The target is the flagellar protein FliS: MSFAHNQAMSAYRTAAAQVPPNVAVVKLYDLAIRSIRLAIVSLGEGKVEDTYIAVNKACQVLRGLTSNLRFSPDNDMADTLKSTYVANMIALHTAFGKPDAARRYAQIAEGLLELRNAWADIAGMPRAKSLLQRSTSNAVRTPL

The starting design is a 65-residue minibinder: MSKEEEEKLDELIKELFEALPEYFDAAQSGGDTEEHIIRLAKLIKQLDQLLEEEEEEEEEEEEEE

This is the structural model for those sequences.
Amino acid sequence: MSFAHNQAMSAYRTAAAQVPPNVAVVKLYDLAIRSIRLAIVSLGEGKVEDTYIAVNKACQVLRGLTSNLRFSPDNDMADTLKSTYVANMIALHTAFGKPDAARRYAQIAEGLLELRNAWADIAGMPRAKSLLQRSTSNAVRTPL
Amino acid sequence: MSKEEEEKLDELIKELFEALPEYFDAAQSGGDTEEHIIRLAKLIKQLDQLLEEEEEEEEEEEEEE
């Protein structure tokens, strides 16, 4: 290979240099968010059992993320993430069956999306857009 | 997504959570991480393919009607 080909391949390696563990974490966040969004859809269709299954799948993913945390005395990040994942699992279970469950699920999904995008920045992956950001400018006035 | 595809998704999630600690243990101990990186990349590719098929099926159903 010529030197020029190596420089061209270097320019395209940014996406290929993504570390698979960080990519896997982002993908797992996407699965948790997908499951919460499925819960919202199922709830709107009156499918209570499917809503419960979707909520449990989201919690399964969050529990797995929690179990994979590496704690260090030099770094509080793992403690903060654990507290966040546990709080989200509690919020998901608490919202089930409530009159405002869909709104609570959407808020939880938005919070997880913010974390997902922070991990995506580290992993060199594109940020994902929220459903709330697809609405008009009025959605900007209601921070979640 | 079909029941069969949801079961495949559940298996991929399980495998990802088995592969991640193996990678982190090897990396932390200064061991060889290459096989773990390869496994994670394969699982990520399988996951992307499964979810891509789901998106294509949804688009086709909307267009047919």

The site on FliS is largely helical. A nonpolar strip runs from P20 and P21 through A24 and L28 to L31 and V61, bordered by positively charged K27, R34 and K57, with N68, R70 and F71 at one end. The binder lays two helices against it. All structures and binding effects here are inferred by computation, not observed. Each round makes replacements in the best design so far, called the parent.

## Round 1: M1F, I13V, I44V

Binder M1 has no stable contact, I13 packs against target L31 and V61, and I44 covers target P20, V23 and A24. With these replacements, the binder is predicted to grip worse. F1 reaches target L38, V13 shifts to L28, and V44 meets A24 and K27. The shorter valines probably fill the nonpolar strip less well.

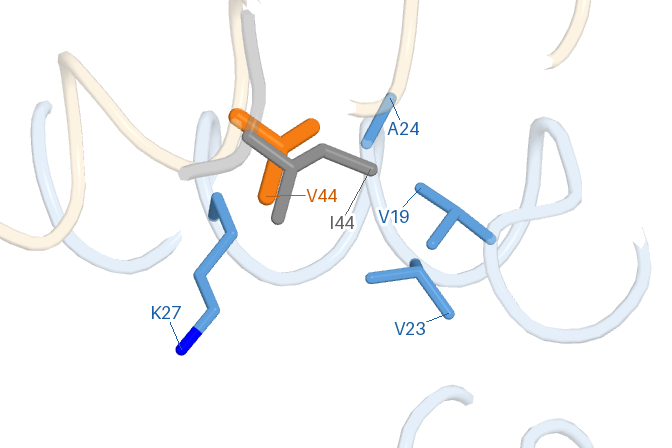
I44V beside target V23, A24 and K27, with the old side chain gray, the new one orange and target residues blue. In every panel, a dashed line is a polar contact in that particular model; the text goes by what most predictions agree on, which may be fewer bonds.

## Round 2: L20G, F24W, E54R

Binder L20 and F24 both touch target P21, and E54 pairs with target R34. The change hurts predicted binding. W24 adds contacts with target V19 and R70, but G20 hardly reaches the surface and R54 loses the salt bridge. Glycine likely leaves a gap and destabilizes the first helix.

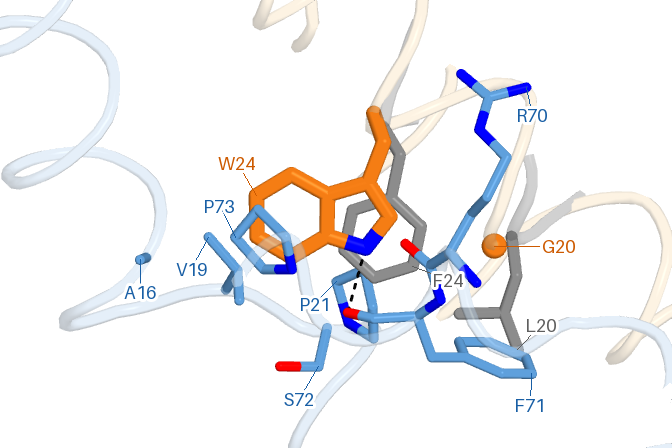
F24W and L20G near target V19, P21, R70 and F71.

## Round 3: P21W, F24N

In the binder's first helix, P21 grazes target N68 and R70, while F24 rests on target P21. Engineered into the parent, the pair tightens modelled binding and is carried forward. Binder W21, N24, D25 and Q28 now gather around target F71, and N24 hydrogen-bonds to target N68. Removing a proline may also steady the helix, though neither replacement can be credited alone.

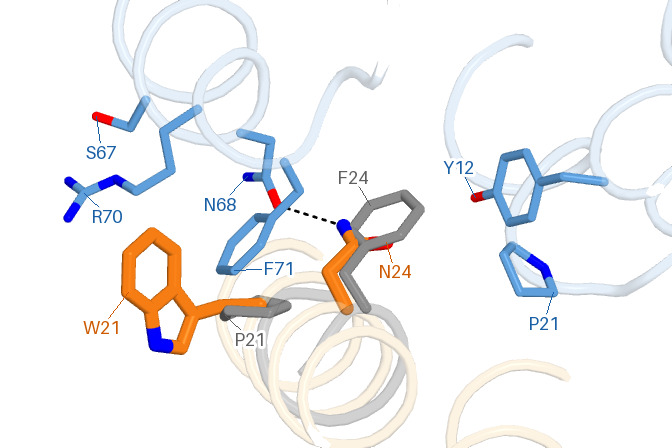
F24N and P21W near target N68, R70 and F71.

## Round 4: Y23E, L47Q

Binder Y23 lies against target P21, and L47 against target K27 and L31. Prediction places the variant below the parent. Both new residues keep those partners, and Q47 hydrogen-bonds to the K27 backbone. However, binder W21 and N24 leave target F71 and N24 loses its bond to N68, which may explain the decline.

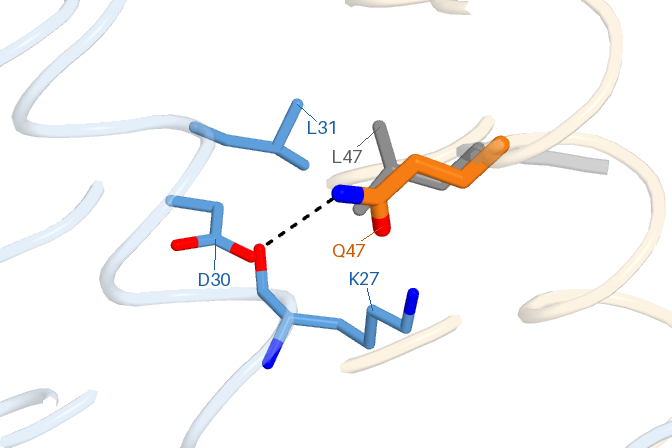
L47Q near target K27, D30 and L31.

## Round 5: Y23W, L47Q

The same positions change, now with tryptophan replacing the tyrosine on target P21. The computed verdict is a roughly equivalent binder, and the parent stays. Packing on target F71 again recedes, but binder N24 keeps its hydrogen bond. Only position 23 differs from round 4, suggesting that an aromatic ring suits the target's proline better than a carboxylate does.

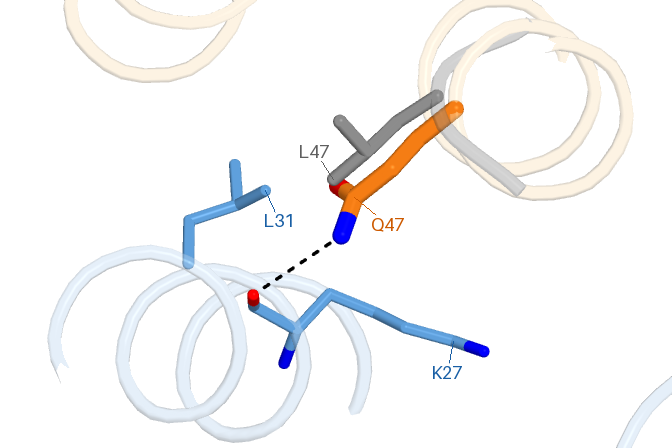
L47Q beside target K27 and L31.

## Round 6: E6V, D25L

Binder E6 forms salt bridges with target R34 and K57, and D25 touches target F71. With both replaced, the expected grip is about the same, so neither is kept. L25 still meets F71, while V6 only brushes K57. The E6 bridges seem dispensable, although new packing elsewhere may compensate.

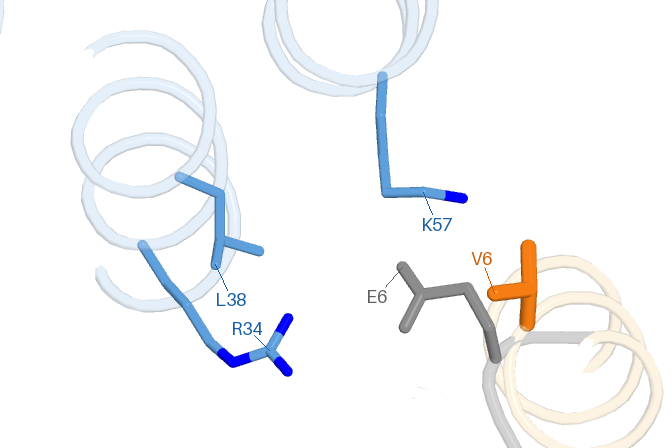
E6V near target R34, L38 and K57.

## Round 7: L9M, I44M, L51E

Binder L9 contacts target L31, I44 covers P20, V23 and A24, and L51 skims L31 and R34. The change is predicted to hurt binding. Both methionines retain the old partners, but E51 forms no bridge with target R34, and binder A41 and E6 lose contacts. Flexible methionine may fit less snugly than the branched originals.

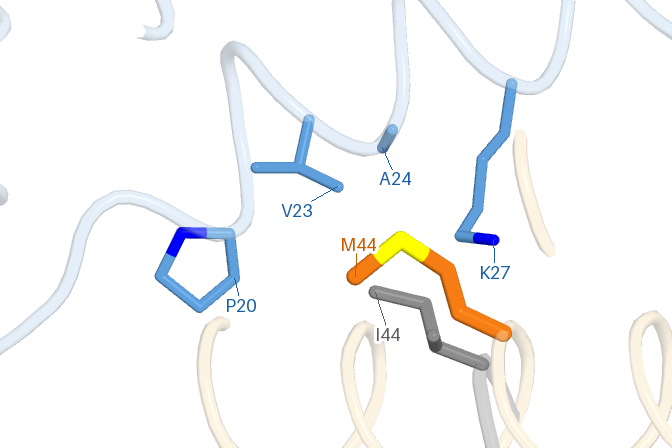
I44M near target P20, V23, A24 and K27.

## Round 8: L9F, L40M, D48Q

Binder L9 meets target L31, L40 sits on target P20 and P21, and D48 pairs with target K27. Together the replacements greatly loosen modelled binding. No reliable bound arrangement emerges, so contacts cannot explain the result. Crowding and the lost negative charge are both plausible causes.

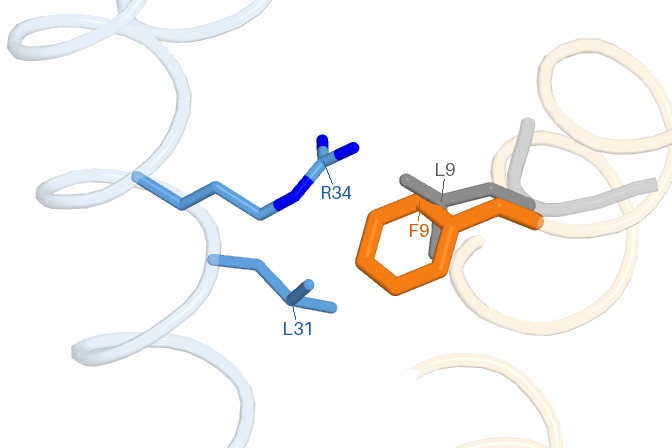
L9F, overlaid on the parent's pose, near target L31 and R34.

## Round 9: E6D, D10E, D48E

All three binder acids form salt bridges: E6 with target R34 and K57, D10 with K57, and D48 with K27. Computation ranks the variant below the parent. D6 and E48 still bridge their lysines, but E10 does not, and binder N24 loses its bond to target N68. Since charge is unchanged, side-chain length appears to matter.

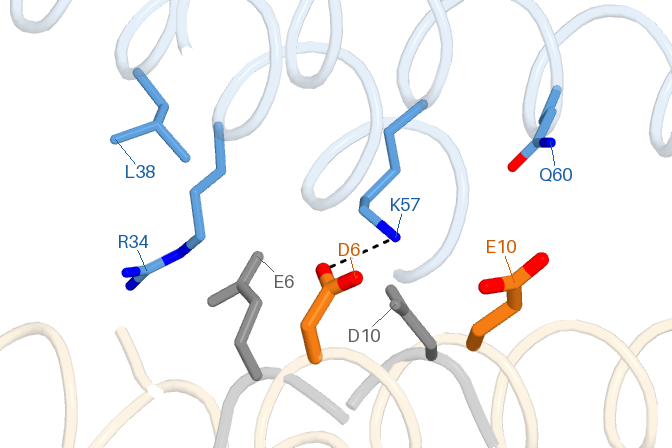
E6D and D10E near target R34, K57 and Q60.

## Round 10: K14L, D25S, L51F

Binder K14 grazes target Q60, D25 touches F71, and L51 only just reaches L31 and R34. The predicted verdict is an improved binder, which becomes the parent. F51 packs against target L31 and R34, S25 stays on F71, and L14 has no lasting contact. The phenyl ring is a likely contributor, since it can cover a leucine while lying along an arginine, but it is not tested alone.

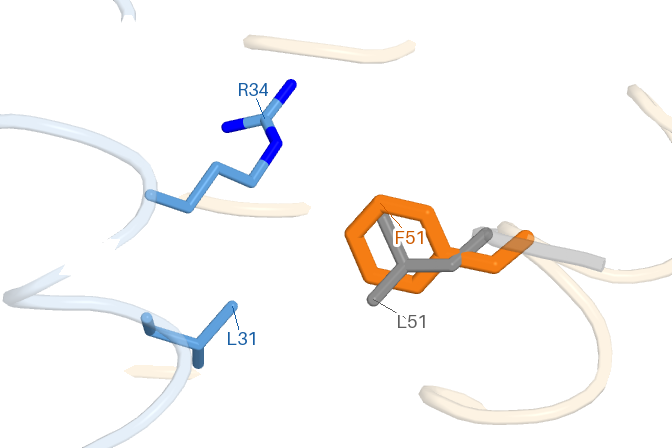
L51F beside target L31 and R34.

## Round 11: L20T, A41I

Binder L20 and A41 rest on target P21 and P20, respectively. With these replacements, the modelled grip is far worse. I41 holds P20, but T20 makes only glancing contact, and binder W21 and N24 lose their hydrogen bonds to target N68. Threonine is probably too short and polar for this spot.

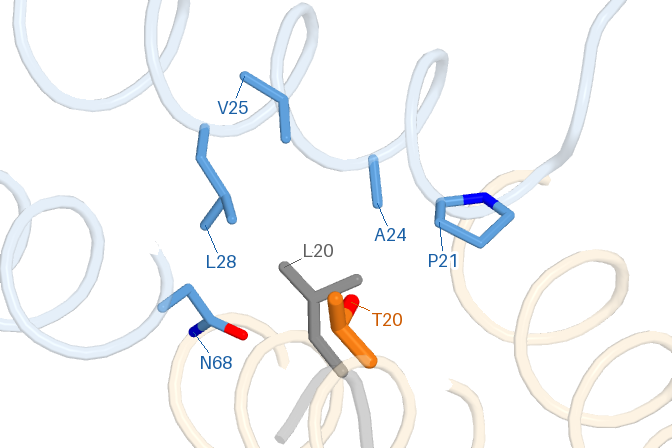
L20T near target P21, A24, V25 and N68.

## Round 12: L20W, A41F, I44P

Binder L20, A41 and I44 together cover target P20, P21, V23 and A24. The change severely hurts predicted binding. The binder cannot be placed with confidence, leaving the cause uncertain. Proline may distort the second helix, and the large rings may overfill the interface.

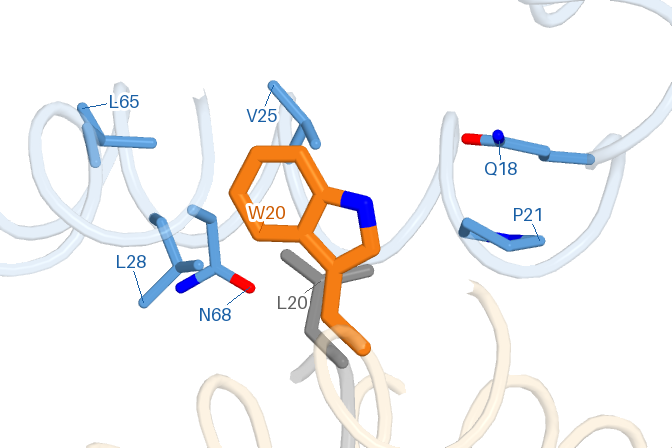
L20W near target P21, V25, L28 and N68.

## Round 13: L20F, S25N, L40T

Binder L20 and L40 share target P21, and S25 touches target F71. Built into the parent, the replacements are expected to loosen binding sharply. Again there is no dependable complex to inspect. Added bulk at 20 and a smaller polar residue at 40 could spoil the fit around the target's prolines.

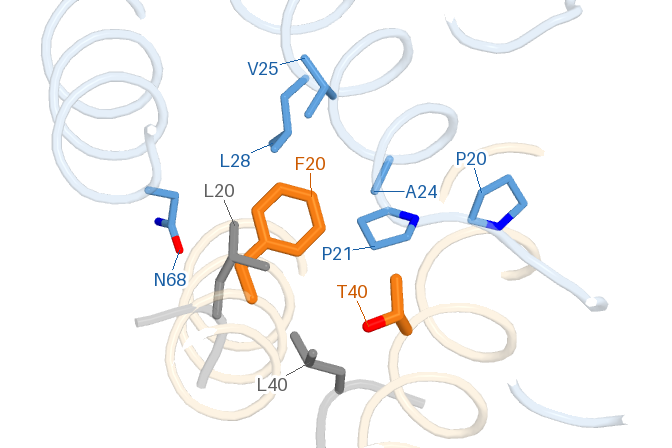
L20F and L40T near target P20, P21 and A24.

## Round 14: L9F, L14R, L40Y

Binder L9 contacts target L31, L14 has no regular partner, and L40 covers target P20 and P21. Prediction puts the variant far below the parent. Its placement is too uncertain to yield contacts, but the rings may be too bulky, and arginine adds positive charge near an already basic surface.

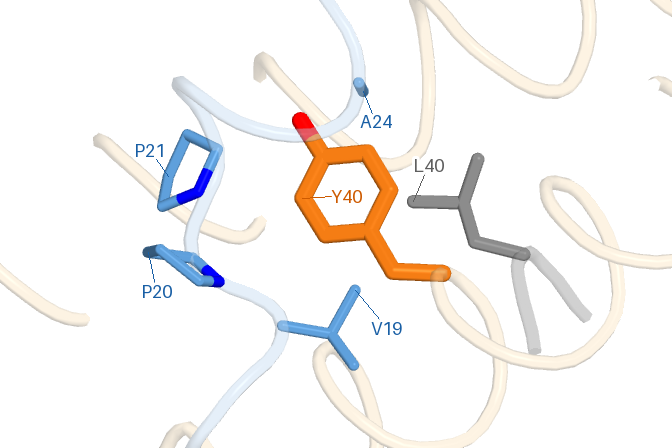
L40Y near target V19, P20, P21 and A24.

## Round 15: E6R, L20I, Y23R

Binder E6 bridges target R34 and K57, while L20 and Y23 lie on target P21. The computed verdict is a greatly impaired binder. R6 disengages, R23 stays on P21, I20 moves to target A24 and N68, and binder L47 loses its packing. Isoleucine's different branching or the missing ring at 23 may be responsible.

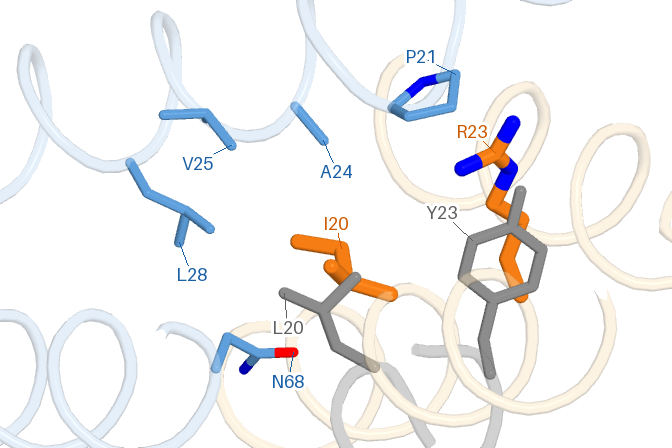
L20I and Y23R near target P21, A24 and N68.

## Round 16: E6K, F17I, I37E

Binder E6 pairs with target R34 and K57, F17 sits among L28, V61, G64 and L65, and I37 touches P20 and P21. With these replacements, the binder is predicted to grip better, and all are carried forward. K6 has no steady partner, E37 makes little contact, and I17 keeps only L28 and G64. Meanwhile binder I13, L14 and L16 gain target K57, Q60 and A24, respectively. A smaller residue at 17 may let the first helix settle closer, though the contacts do not fully explain the gain.

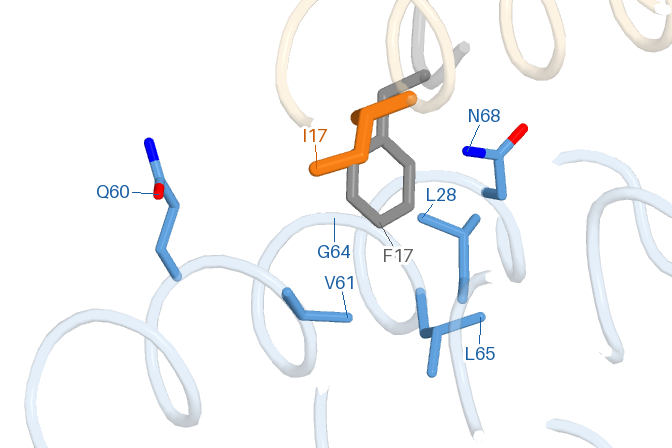
F17I near target L28, V61, G64 and L65.

## Round 17: Q28H, E55A

Binder Q28 leans on target F71, and E55 has no persistent contact. The change is about neutral for modelled binding and is not kept. H28 still meets F71 and A55 remains free, though binder W21 loses target R70. Both positions seem to tolerate these replacements.

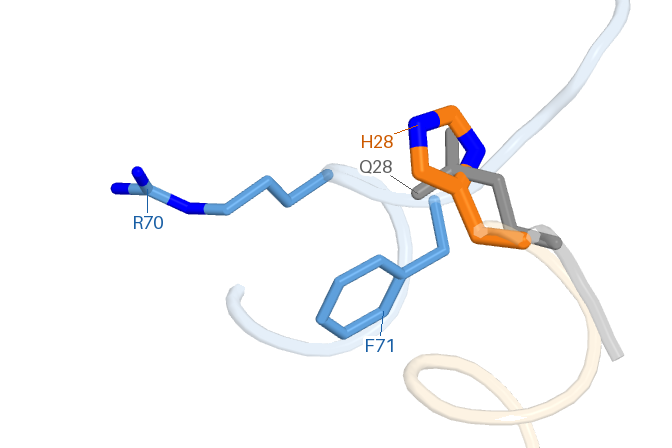
Q28H beside target R70 and F71.

## Round 18: A41M, I44V, D48A

On the binder's second helix, A41 now only brushes target P20, I44 covers P20, V23 and A24, and D48 bridges K27. Introduced together, the replacements greatly loosen predicted binding. M41 reaches P20, but V44 shifts to V23 and K27, while A48 and binder L47 both leave K27. The lost salt bridge and reduced coverage at 44 probably contribute.

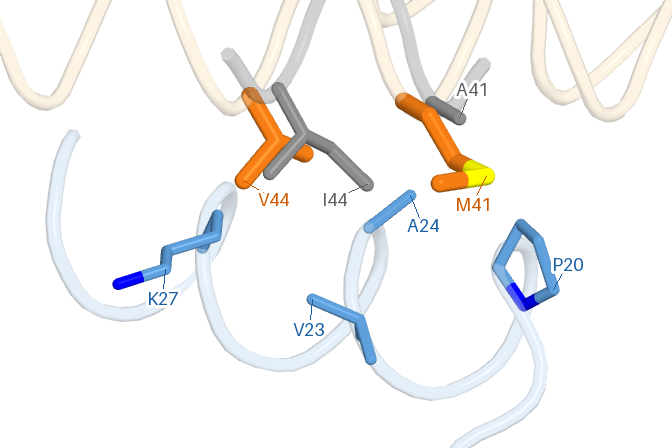
I44V and A41M near target P20, V23, A24 and K27.

## Round 19: W21Q, D48W

Binder W21 spans target S67, N68, R70 and F71, and D48 pairs with target K27. Computation places the variant far below the parent. No trustworthy complex results, but glutamine lacks tryptophan's broad face and W48 cannot form a salt bridge, so two separate anchors may weaken at once.

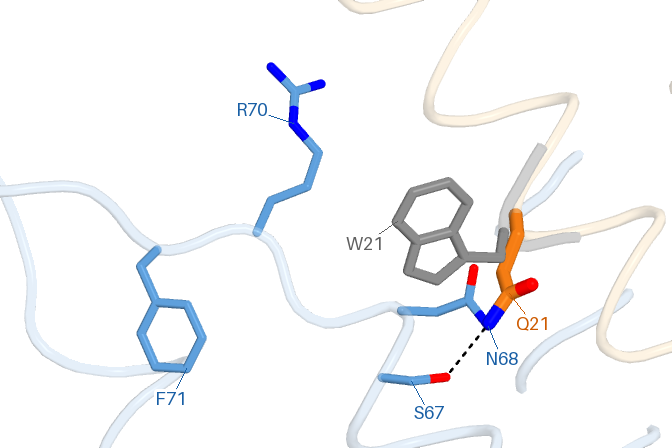
W21Q near target S67, N68, R70 and F71.

## The final design

The best design comes from round 16: MSKEEKEKLDELILELIEALWEYNSAAQSGGDTEEHEIRLAKLIKQLDQLFEEEEEEEEEEEEEE

It carries E6K, K14L, F17I, P21W, F24N, D25S, I37E and L51F. It is predicted to bind far better than the starting design, and its interface is modelled with confidence.

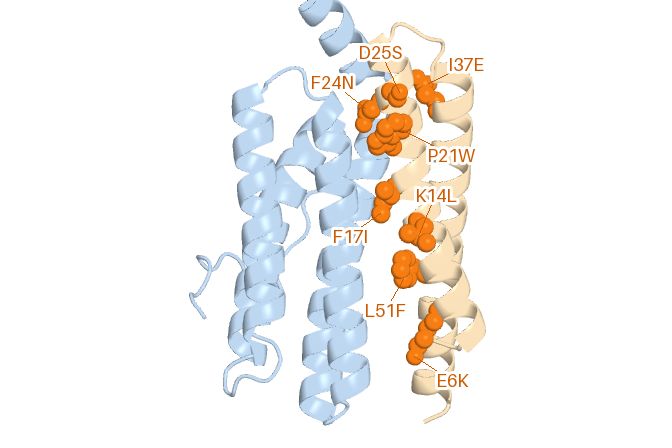
The final complex, with the target pale blue, the binder pale orange and side chains that differ from the start as orange spheres.

## What FliS wants from a binder

The predictions favor medium-sized aliphatic side chains along the nonpolar strip, supplied by binder I13, L16, I17, L20, L40, I44 and L47. Aromatic rings suit its margins: binder W21 against target S67, N68, R70 and F71, Y23 on target P21, and F51 on target L31 and R34. The favored polar contacts are a hydrogen bond from binder N24 to target N68 and salt bridges from binder D10 and D48 to target K57 and K27, respectively. An acid at binder position 6 appears unnecessary, and positions 25 and 28 accept some variety.

The predictions argue against replacing binder L9, L20, L40, I44 or D48, enlarging A41, or putting a charge at 23, since every variant that does so ranks lower. Because replacements always come in groups, these preferences are mostly inferred from recurring patterns rather than isolated effects.